Designing a minibinder against a DUF6968 domain-containing protein

The target is a DUF6968 domain-containing protein from Hyphomicrobiales.

Target sequence: MDQPFVSRTFVVGEQEVVCQFQRPVPRDHDYRCDCQIAFPSRKRAFHGFGIDEVQALLHAMQNAHADILVSDEYQNQGLMWLDMRELGLPLAGGLSTEDFLKSLRNSR

Starting binder sequence: SLKSVFKEVEAKGGVTKDEGIKLLEKVGALESKKLFEEAFDKRLKIIGADDKVNVKDFAVVYNMYREMLENQ

Here is the predicted structure of the unmutated complex.
Amino acid sequence: MDQPFVSRTFVVGEQEVVCQFQRPVPRDHDYRCDCQIAFPSRKRAFHGFGIDEVQALLHAMQNAHADILVSDEYQNQGLMWLDMRELGLPLAGGLSTEDFLKSLRNSR
Amino acid sequence: SLKSVFKEVEAKGGVTKDEGIKLLEKVGALESKKLFEEAFDKRLKIIGADDKVNVKDFAVVYNMYREMLENQ
């Protein structure tokens, strides 16, 4: 738990947002990948579930990506990865970030 | 196994909600029919499908269902 398997750091202003994924672990019928996102004022926790380690990790990344994209830090405070608004994470169904954001705006 | 469920969904070219339920029940991987139905319905709405999901969308449904169970 203290040492993530993989991680990514985002920047918002002078602050960091750290997204950490744990090594996927087997469960009774599937695999689970734990994820934590440390926003400046709160922590968010998610899981990804899949039929193997890769699918569990993929799903955890998709859930984390969606949570960051809807956050105030991304929407209103200019959260970036490597000075880019494209965060380099997957989305469910293979959506582009642009299509996801359009869908989010249209569902308001 | 759960892998056998995914293979069956792919072989059928997709499954309905009830077919997915039966497959998951067969391998003992269904703890809440209600939550699975909810996840399935949400995915159908997002993709604009009438009643079936392919194996790619079934994986998304399953992941949503399991997260709902974990947060219950």

Every structure and binding outcome described here is computed, not measured.

What does N63Q do to the starting design, the initial parent sequence? The binder's Asn63, in helix 4, hydrogen-bonds to the backbone of target Phe49 and rests against target His59.

Prediction: The mutant ranks about level, and the parent sequence stays. Gln63 keeps those contacts, and its longer side chain also reaches target Gly48 and hydrogen-bonds to the backbone of His47. The cost of ordering a more flexible side chain may offset these additions.

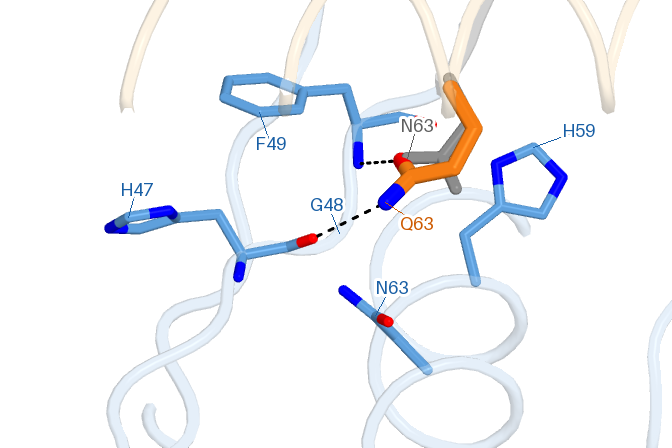
N63Q, with the old side chain in gray, the new one in orange, and target His47, Gly48, Phe49, His59 and Asn63 in blue. Here and below, any dashes link polar atoms that lie close in one sampled model; some don't hold up in repeat predictions, and the text doesn't count them.

How does L2W fare? Leu2, in binder helix 1, lies against target loop residues His29, Asp30 and Ile51.

Prediction: This replacement is expected to hurt and is dropped. Trp2 still touches Ile51 and hydrogen-bonds to the backbone of His29, but the packing against His29 and Asp30 is gone. A broad, rigid ring probably fits this spot less well than leucine does.

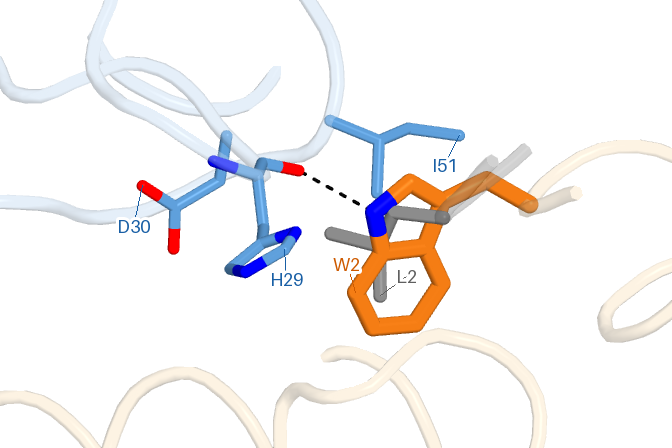
L2W beside target His29, Asp30 and Ile51.

What if both positions change, as L2F/N63I? Binder Leu2 contacts target His29, Asp30 and Ile51, while binder Asn63 engages target His59 and the Phe49 backbone.

Prediction: The mutant ranks far lower and is discarded. It cannot be placed reliably on the target, so its contacts are unknown. Isoleucine has no side-chain amide for hydrogen bonding, and phenylalanine may share tryptophan's awkward fit, but either replacement could be responsible.

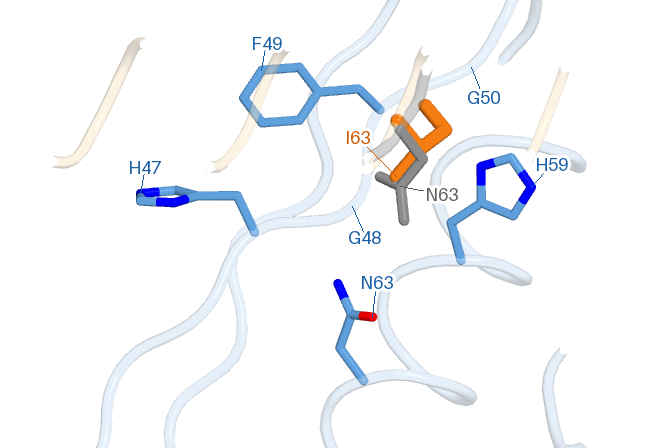
N63I overlaid on the parent's pose, with target His47, Gly48, Phe49, Gly50, His59 and Asn63.

What comes of A59G/R66K, both in helix 4? Binder Ala59 only grazes target Gln55 and His59. Binder Arg66 forms a salt bridge with target Asp30 and leans on Phe49.

Prediction: The pair is predicted to stabilize the complex, and this mutant becomes the parent sequence. Lys66 preserves the positive charge, the salt bridge and the Phe49 contact, while Gly59 grazes the same neighbors as alanine. The contacts do not explain the gain, and neither replacement can take the credit alone.

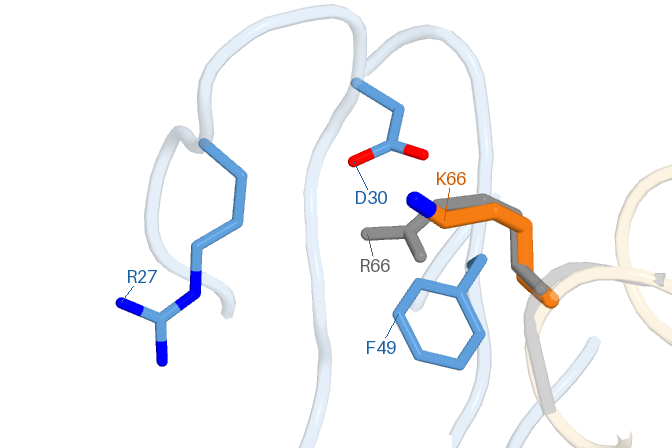
R66K with target Arg27, Asp30 and Phe49.

Does G28H matter? Gly28 sits in a binder loop and hydrogen-bonds through its backbone to target His29.

Prediction: Little change is expected, so glycine stays. His28 makes the same bond, which suggests that the main chain does the work here and the added ring contributes little.

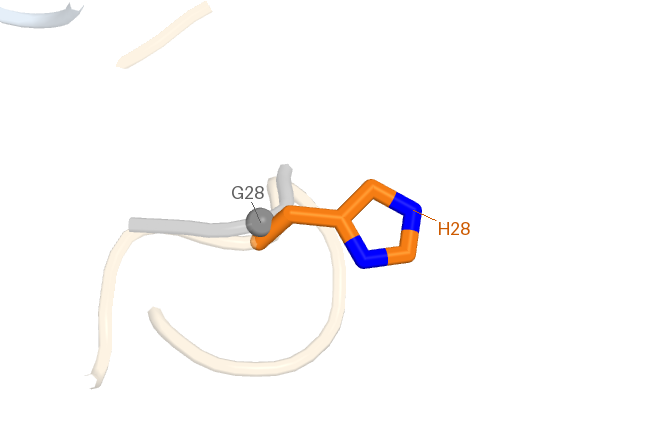
G28H, with no target residue near enough to be drawn.

What is the effect of R43W? Arg43, in binder helix 3, rests on Ala92 in a target loop.

Prediction: The mutant ranks higher, and Trp43 joins the parent sequence. Its ring covers target Gly93 as well as Ala92. These small residues offer no charge for arginine to pair with, and a flat, largely nonpolar ring probably lies against them more comfortably.

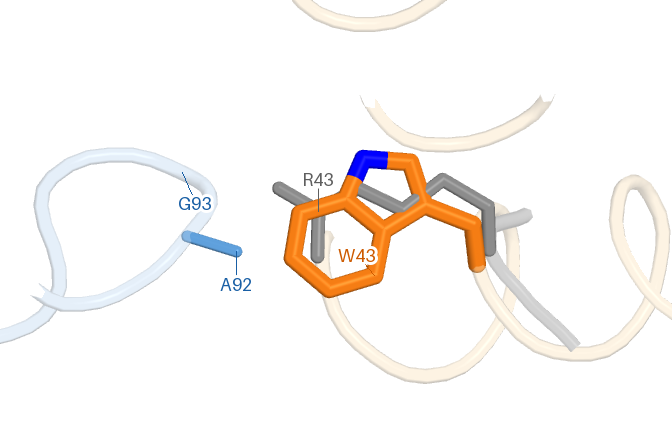
R43W beside target Ala92 and Gly93.

How does the complex respond to G28K/A29L/W43Q/G59N? Binder loop residues Gly28 and Ala29 meet target His29, by a backbone hydrogen bond and by packing, respectively. Binder Trp43 covers target Ala92 and Gly93, and binder Gly59 skims target Gln55 and His59.

Prediction: Together they are expected to hurt greatly, and none is kept. No dependable bound arrangement emerges. Removing the helpful tryptophan plausibly contributes, though the larger side chains at the other positions may also cause crowding.

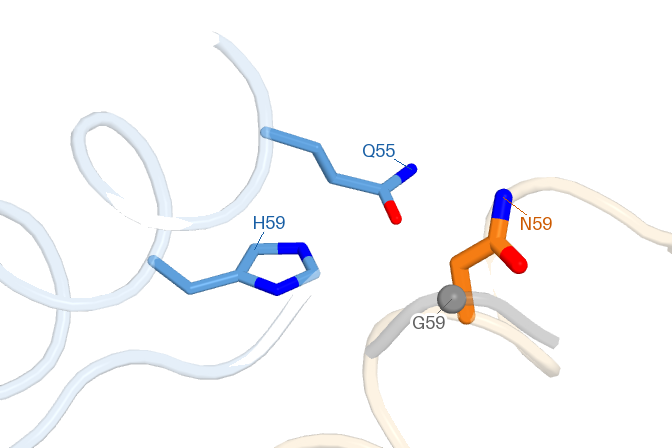
G59N with target Gln55 and His59.

What about L2F/V27S/W43L/G59R? Binder Leu2 lies against target His29, Asp30 and Ile51, and Val27, in binder helix 2, just brushes His29. The binder's Trp43 rests on target Ala92 and Gly93, and its Gly59 lightly meets target Gln55 and His59.

Prediction: This mutant ranks far below the parent sequence, which stands. Its position on the target is uncertain. It shares L2F with one poorly ranked mutant and the loss of Trp43 with another, so both are suspects, but neither is isolated.

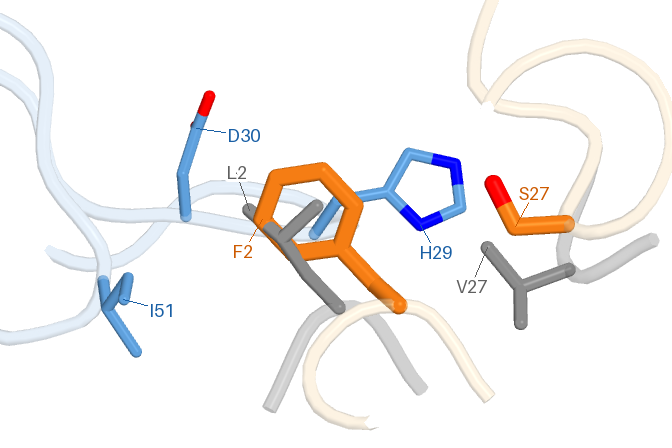
L2F/V27S with target His29, Asp30 and Ile51.

What does a negative charge do in N63E? In the present parent sequence, binder Asn63 touches target His59 and hydrogen-bonds to the Phe49 backbone and to the target's own Asn63.

Prediction: The replacement is predicted to destabilize the complex and is set aside. Glu63 keeps these contacts and adds target Gly48, so lost contacts are no explanation. Since the similarly sized glutamine is tolerated in the starting design, the likelier problem is the cost of partly burying a charge.

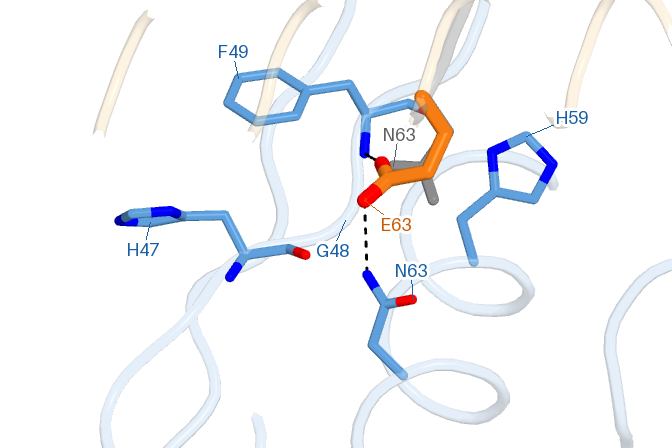
N63E among target His47, Gly48, Phe49, His59 and Asn63.

How does V60I compare with the parent sequence? Val60, in binder helix 4, sits against target Ala92.

Prediction: The two rank about the same, and valine remains. Ile60 also rests on Ala92, and its extra carbon apparently finds little more to cover. Nearby, the hydrogen bond between binder Asn63 and target Asn63 disappears without an evident penalty.

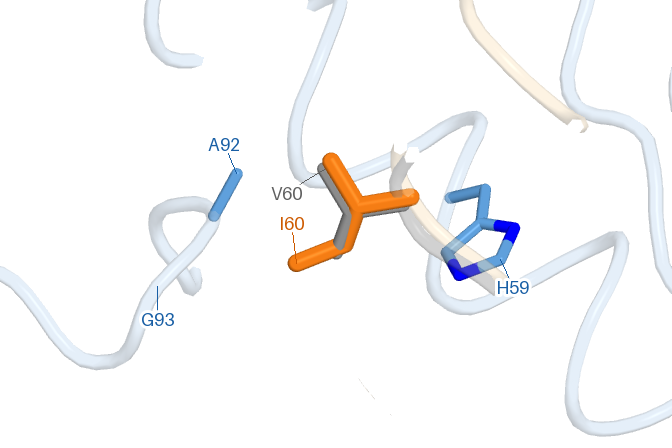
V60I with target His59, Ala92 and Gly93.

What happens with the combination V27I/V60I? Binder Val27 is only just in contact with target His29, while binder Val60 touches target Ala92.

Prediction: The effect is expected to be neutral, leaving the parent sequence as it is. Each isoleucine reproduces the contact of the valine it replaces, as might be anticipated for such similar branched, nonpolar side chains.

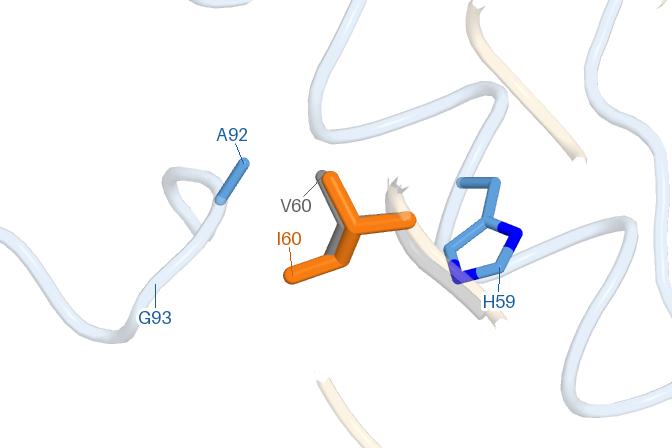
V60I beside target His59, Ala92 and Gly93.

Where does V60N/E70L rank? Binder Val60 meets target Ala92, and Glu70, farther along binder helix 4, lies against target His47 and Phe49.

Prediction: It ranks lower and is not kept. Asn60 only skims target His59, Gln62, Ala92 and Gly93, whereas Leu70 retains glutamate's packing. Hydrogen bonds vanish between binder Asn63 and target Asn63, and between binder Glu67 and the target His47 backbone. Looser packing at position 60 or the lost charge at 70 could be responsible.

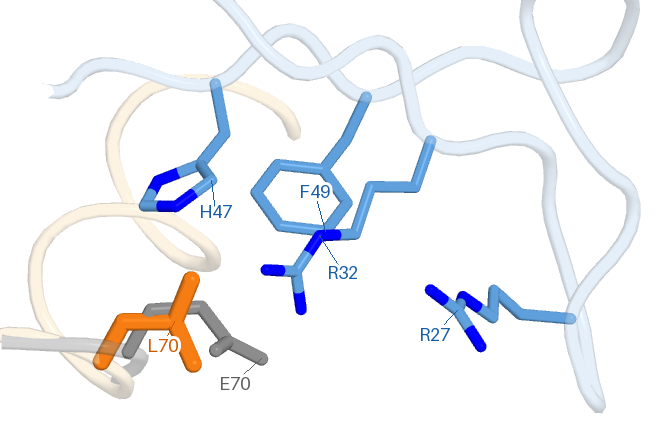
E70L with target Arg27, Arg32, His47 and Phe49.

What does V27I do by itself? Binder Val27 makes only glancing contact with target His29.

Prediction: The ranking hardly moves, and the parent sequence is unchanged. Ile27 is just as peripheral, probably too far out to add useful packing. The bond between binder Asn63 and target Asn63 is again absent, suggesting that it is dispensable.

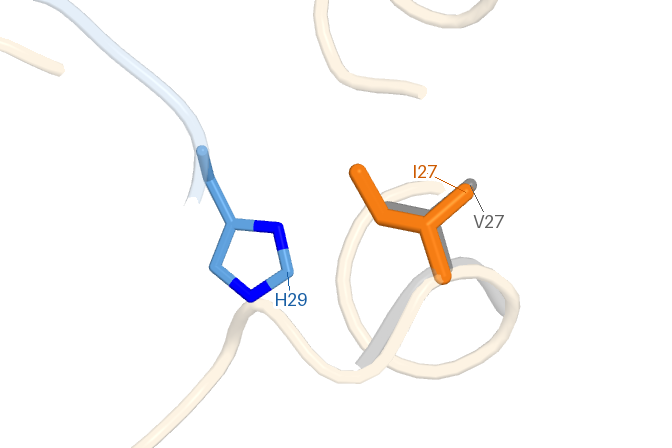
V27I beside target His29.

What follows from F6W/Y62E? Phe6, in binder helix 1, presses on target Ile51. Tyr62, in binder helix 4, both lies against target Asp30 and hydrogen-bonds to it.

Prediction: The pair is predicted to destabilize the complex severely and is rejected. Trp6 meets target Gln55 instead of Ile51, and Glu62 has no lasting target contact. Binder Leu2 loses target Asp30, binder Gly28 loses its bond to target His29, and binder Lys66 ends up near the like-charged target Arg27. Repulsion between Glu62 and Asp30 is a plausible cause, although the larger ring could also shift the binder.

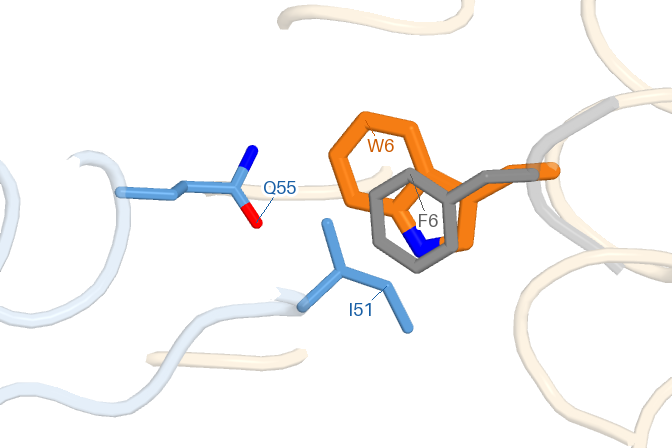
F6W with target Ile51 and Gln55.

How does V27I/D50K/K56E/V60I fare? Binder Val27 brushes target His29, and binder Val60 rests on target Ala92. Asp50, in a binder loop, has no consistent target partner, and Lys56, in binder helix 4, scarcely reaches target Gly94.

Prediction: The set is expected to help, and all of it enters the parent sequence. The isoleucines keep the valines' contacts, neither Lys50 nor Glu56 steadily touches the target, and binder Asn63 loses its bond to target Asn63. Because V27I/V60I alone is neutral, one or both charge reversals probably matter, perhaps in concert with the isoleucines. The contacts do not reveal how.

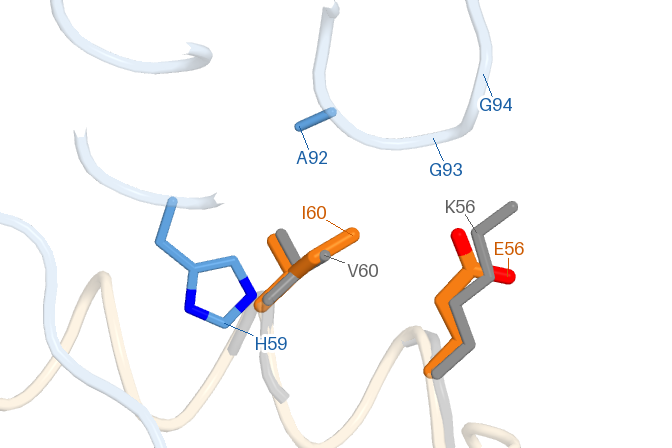
V60I/K56E with target His59, Ala92, Gly93 and Gly94.

What is the result of F6N/E70M? Binder Phe6 contacts target Ile51. In this parent sequence, binder Glu70 forms a salt bridge with target Arg32 while lying against His47 and Phe49.

Prediction: The mutant ranks lower and is left behind. Asn6 still touches Ile51, and Met70 keeps the packing but cannot form the salt bridge. Binder Leu2 trades its packing against target His29 and Asp30 for a backbone-to-backbone hydrogen bond with His29. The missing charge pair and the smaller nonpolar surface at position 6 may both contribute.

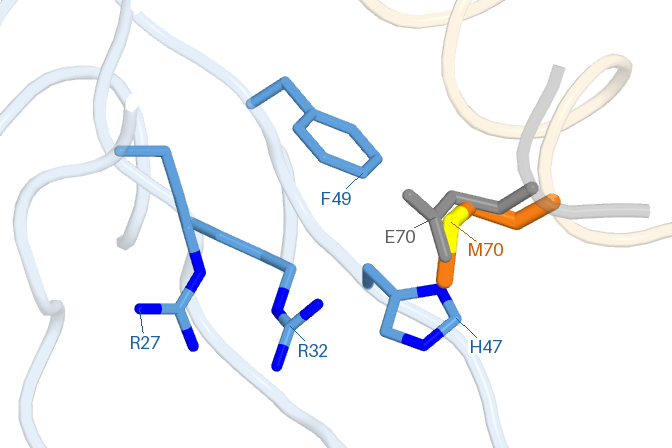
E70M with target Arg27, Arg32, His47 and Phe49.

What does L2F/K3Q/I60R/E70R do? In binder helix 1, Leu2 and Lys3 both touch target Ile51, and Leu2 also meets His29 and Asp30. Binder Ile60 sits on target Ala92, and binder Glu70 pairs with target Arg32 and contacts His47 and Phe49.

Prediction: These replacements are expected to hurt badly, so the parent sequence stays. The modelled placement is too uncertain to yield contacts. Arg70 might repel Arg32, Arg60 would bring charge to a nonpolar contact, and Phe2 is again a suspect, but their effects cannot be separated.

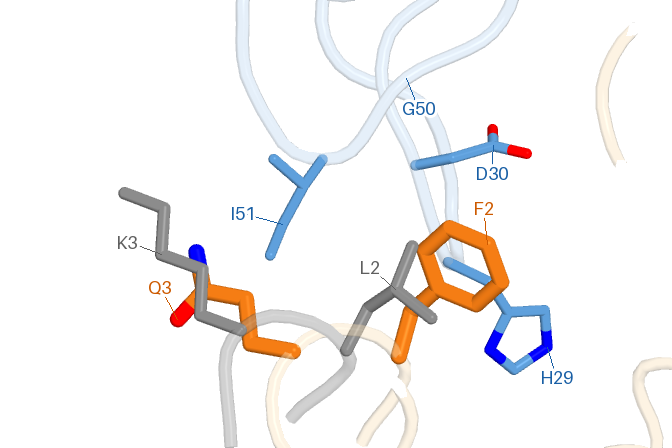
L2F/K3Q with target His29, Asp30, Gly50 and Ile51.

How does G59W/Y62Q/N63Q/E67Q, all in helix 4, compare? The binder's Gly59 grazes target Gln55 and His59, and its Tyr62 hydrogen-bonds to target Asp30. Its Asn63 engages target His59 and the Phe49 backbone, while its Glu67 lies against target Phe46 and His47 and hydrogen-bonds to the latter.

Prediction: The mutant ranks far lower, has no trustworthy bound pose, and is not adopted. N63Q alone is tolerated in the starting design, so suspicion falls more on crowding by Trp59 or on the loss of Tyr62 or Glu67.

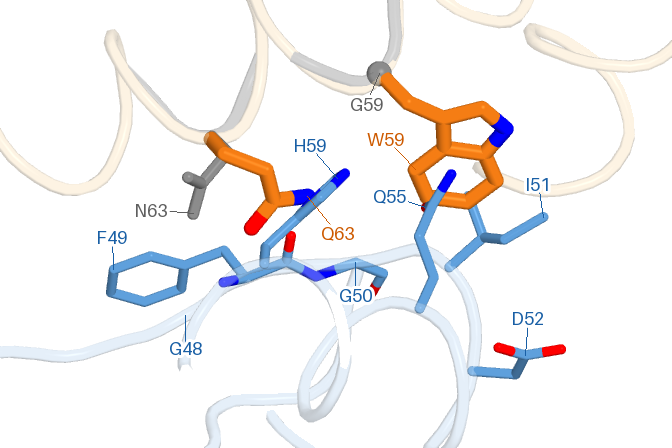
N63Q/G59W overlaid on the parent's pose, with target Gly48, Phe49, Gly50, Ile51, Asp52, Gln55 and His59.

The best design overall carries V27I/R43W/D50K/K56E/A59G/V60I/R66K. It ranks far higher than the starting design, and its interface is predicted with confidence.

Final binder sequence: SLKSVFKEVEAKGGVTKDEGIKLLEKIGALESKKLFEEAFDKWLKIIGAKDKVNVEDFGIVYNMYKEMLENQ

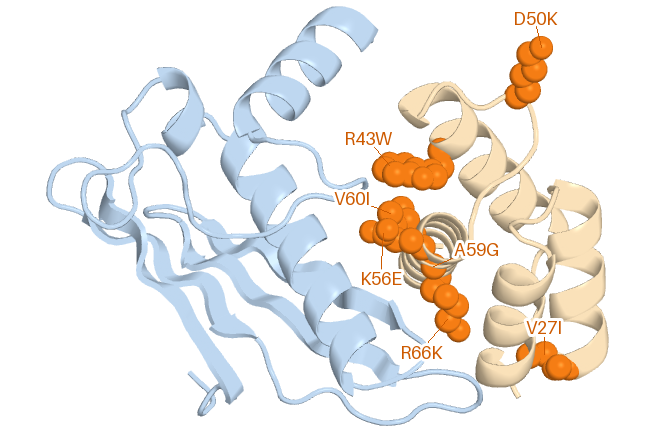
The final complex, with the target in pale blue, the binder in pale orange, and side chains that differ from the start as orange spheres.

The predictions favor a binder that combines nonpolar packing on the target's loops with well-matched polar groups along helix 4. Binder Leu2, Lys3 and Phe6 gather on target Ile51, while Leu2, Ala29 and the Gly28 backbone hold target His29. Target Ala92 and Gly93 suit a broad aromatic ring at binder position 43, the only gain traced to a single replacement, with valine or isoleucine at position 60.

Along helix 4, they favor tyrosine at 62 and a positive side chain at 66 for target Asp30, a neutral amide at 63 for the target Phe49 backbone, and glutamates at 67 and 70 for target His47 and Arg32. Binder Gly59, Lys66, Lys50 and Glu56 come from favorable combinations, so their individual worth is unresolved.

The predictions argue most directly against tryptophan at binder position 2 and a negative charge at 63. With less certainty, because the evidence comes from combined replacements, they also discourage phenylalanine at 2, larger residues at 59, polar or charged ones at 60, and giving up Phe6, Tyr62 or Glu70.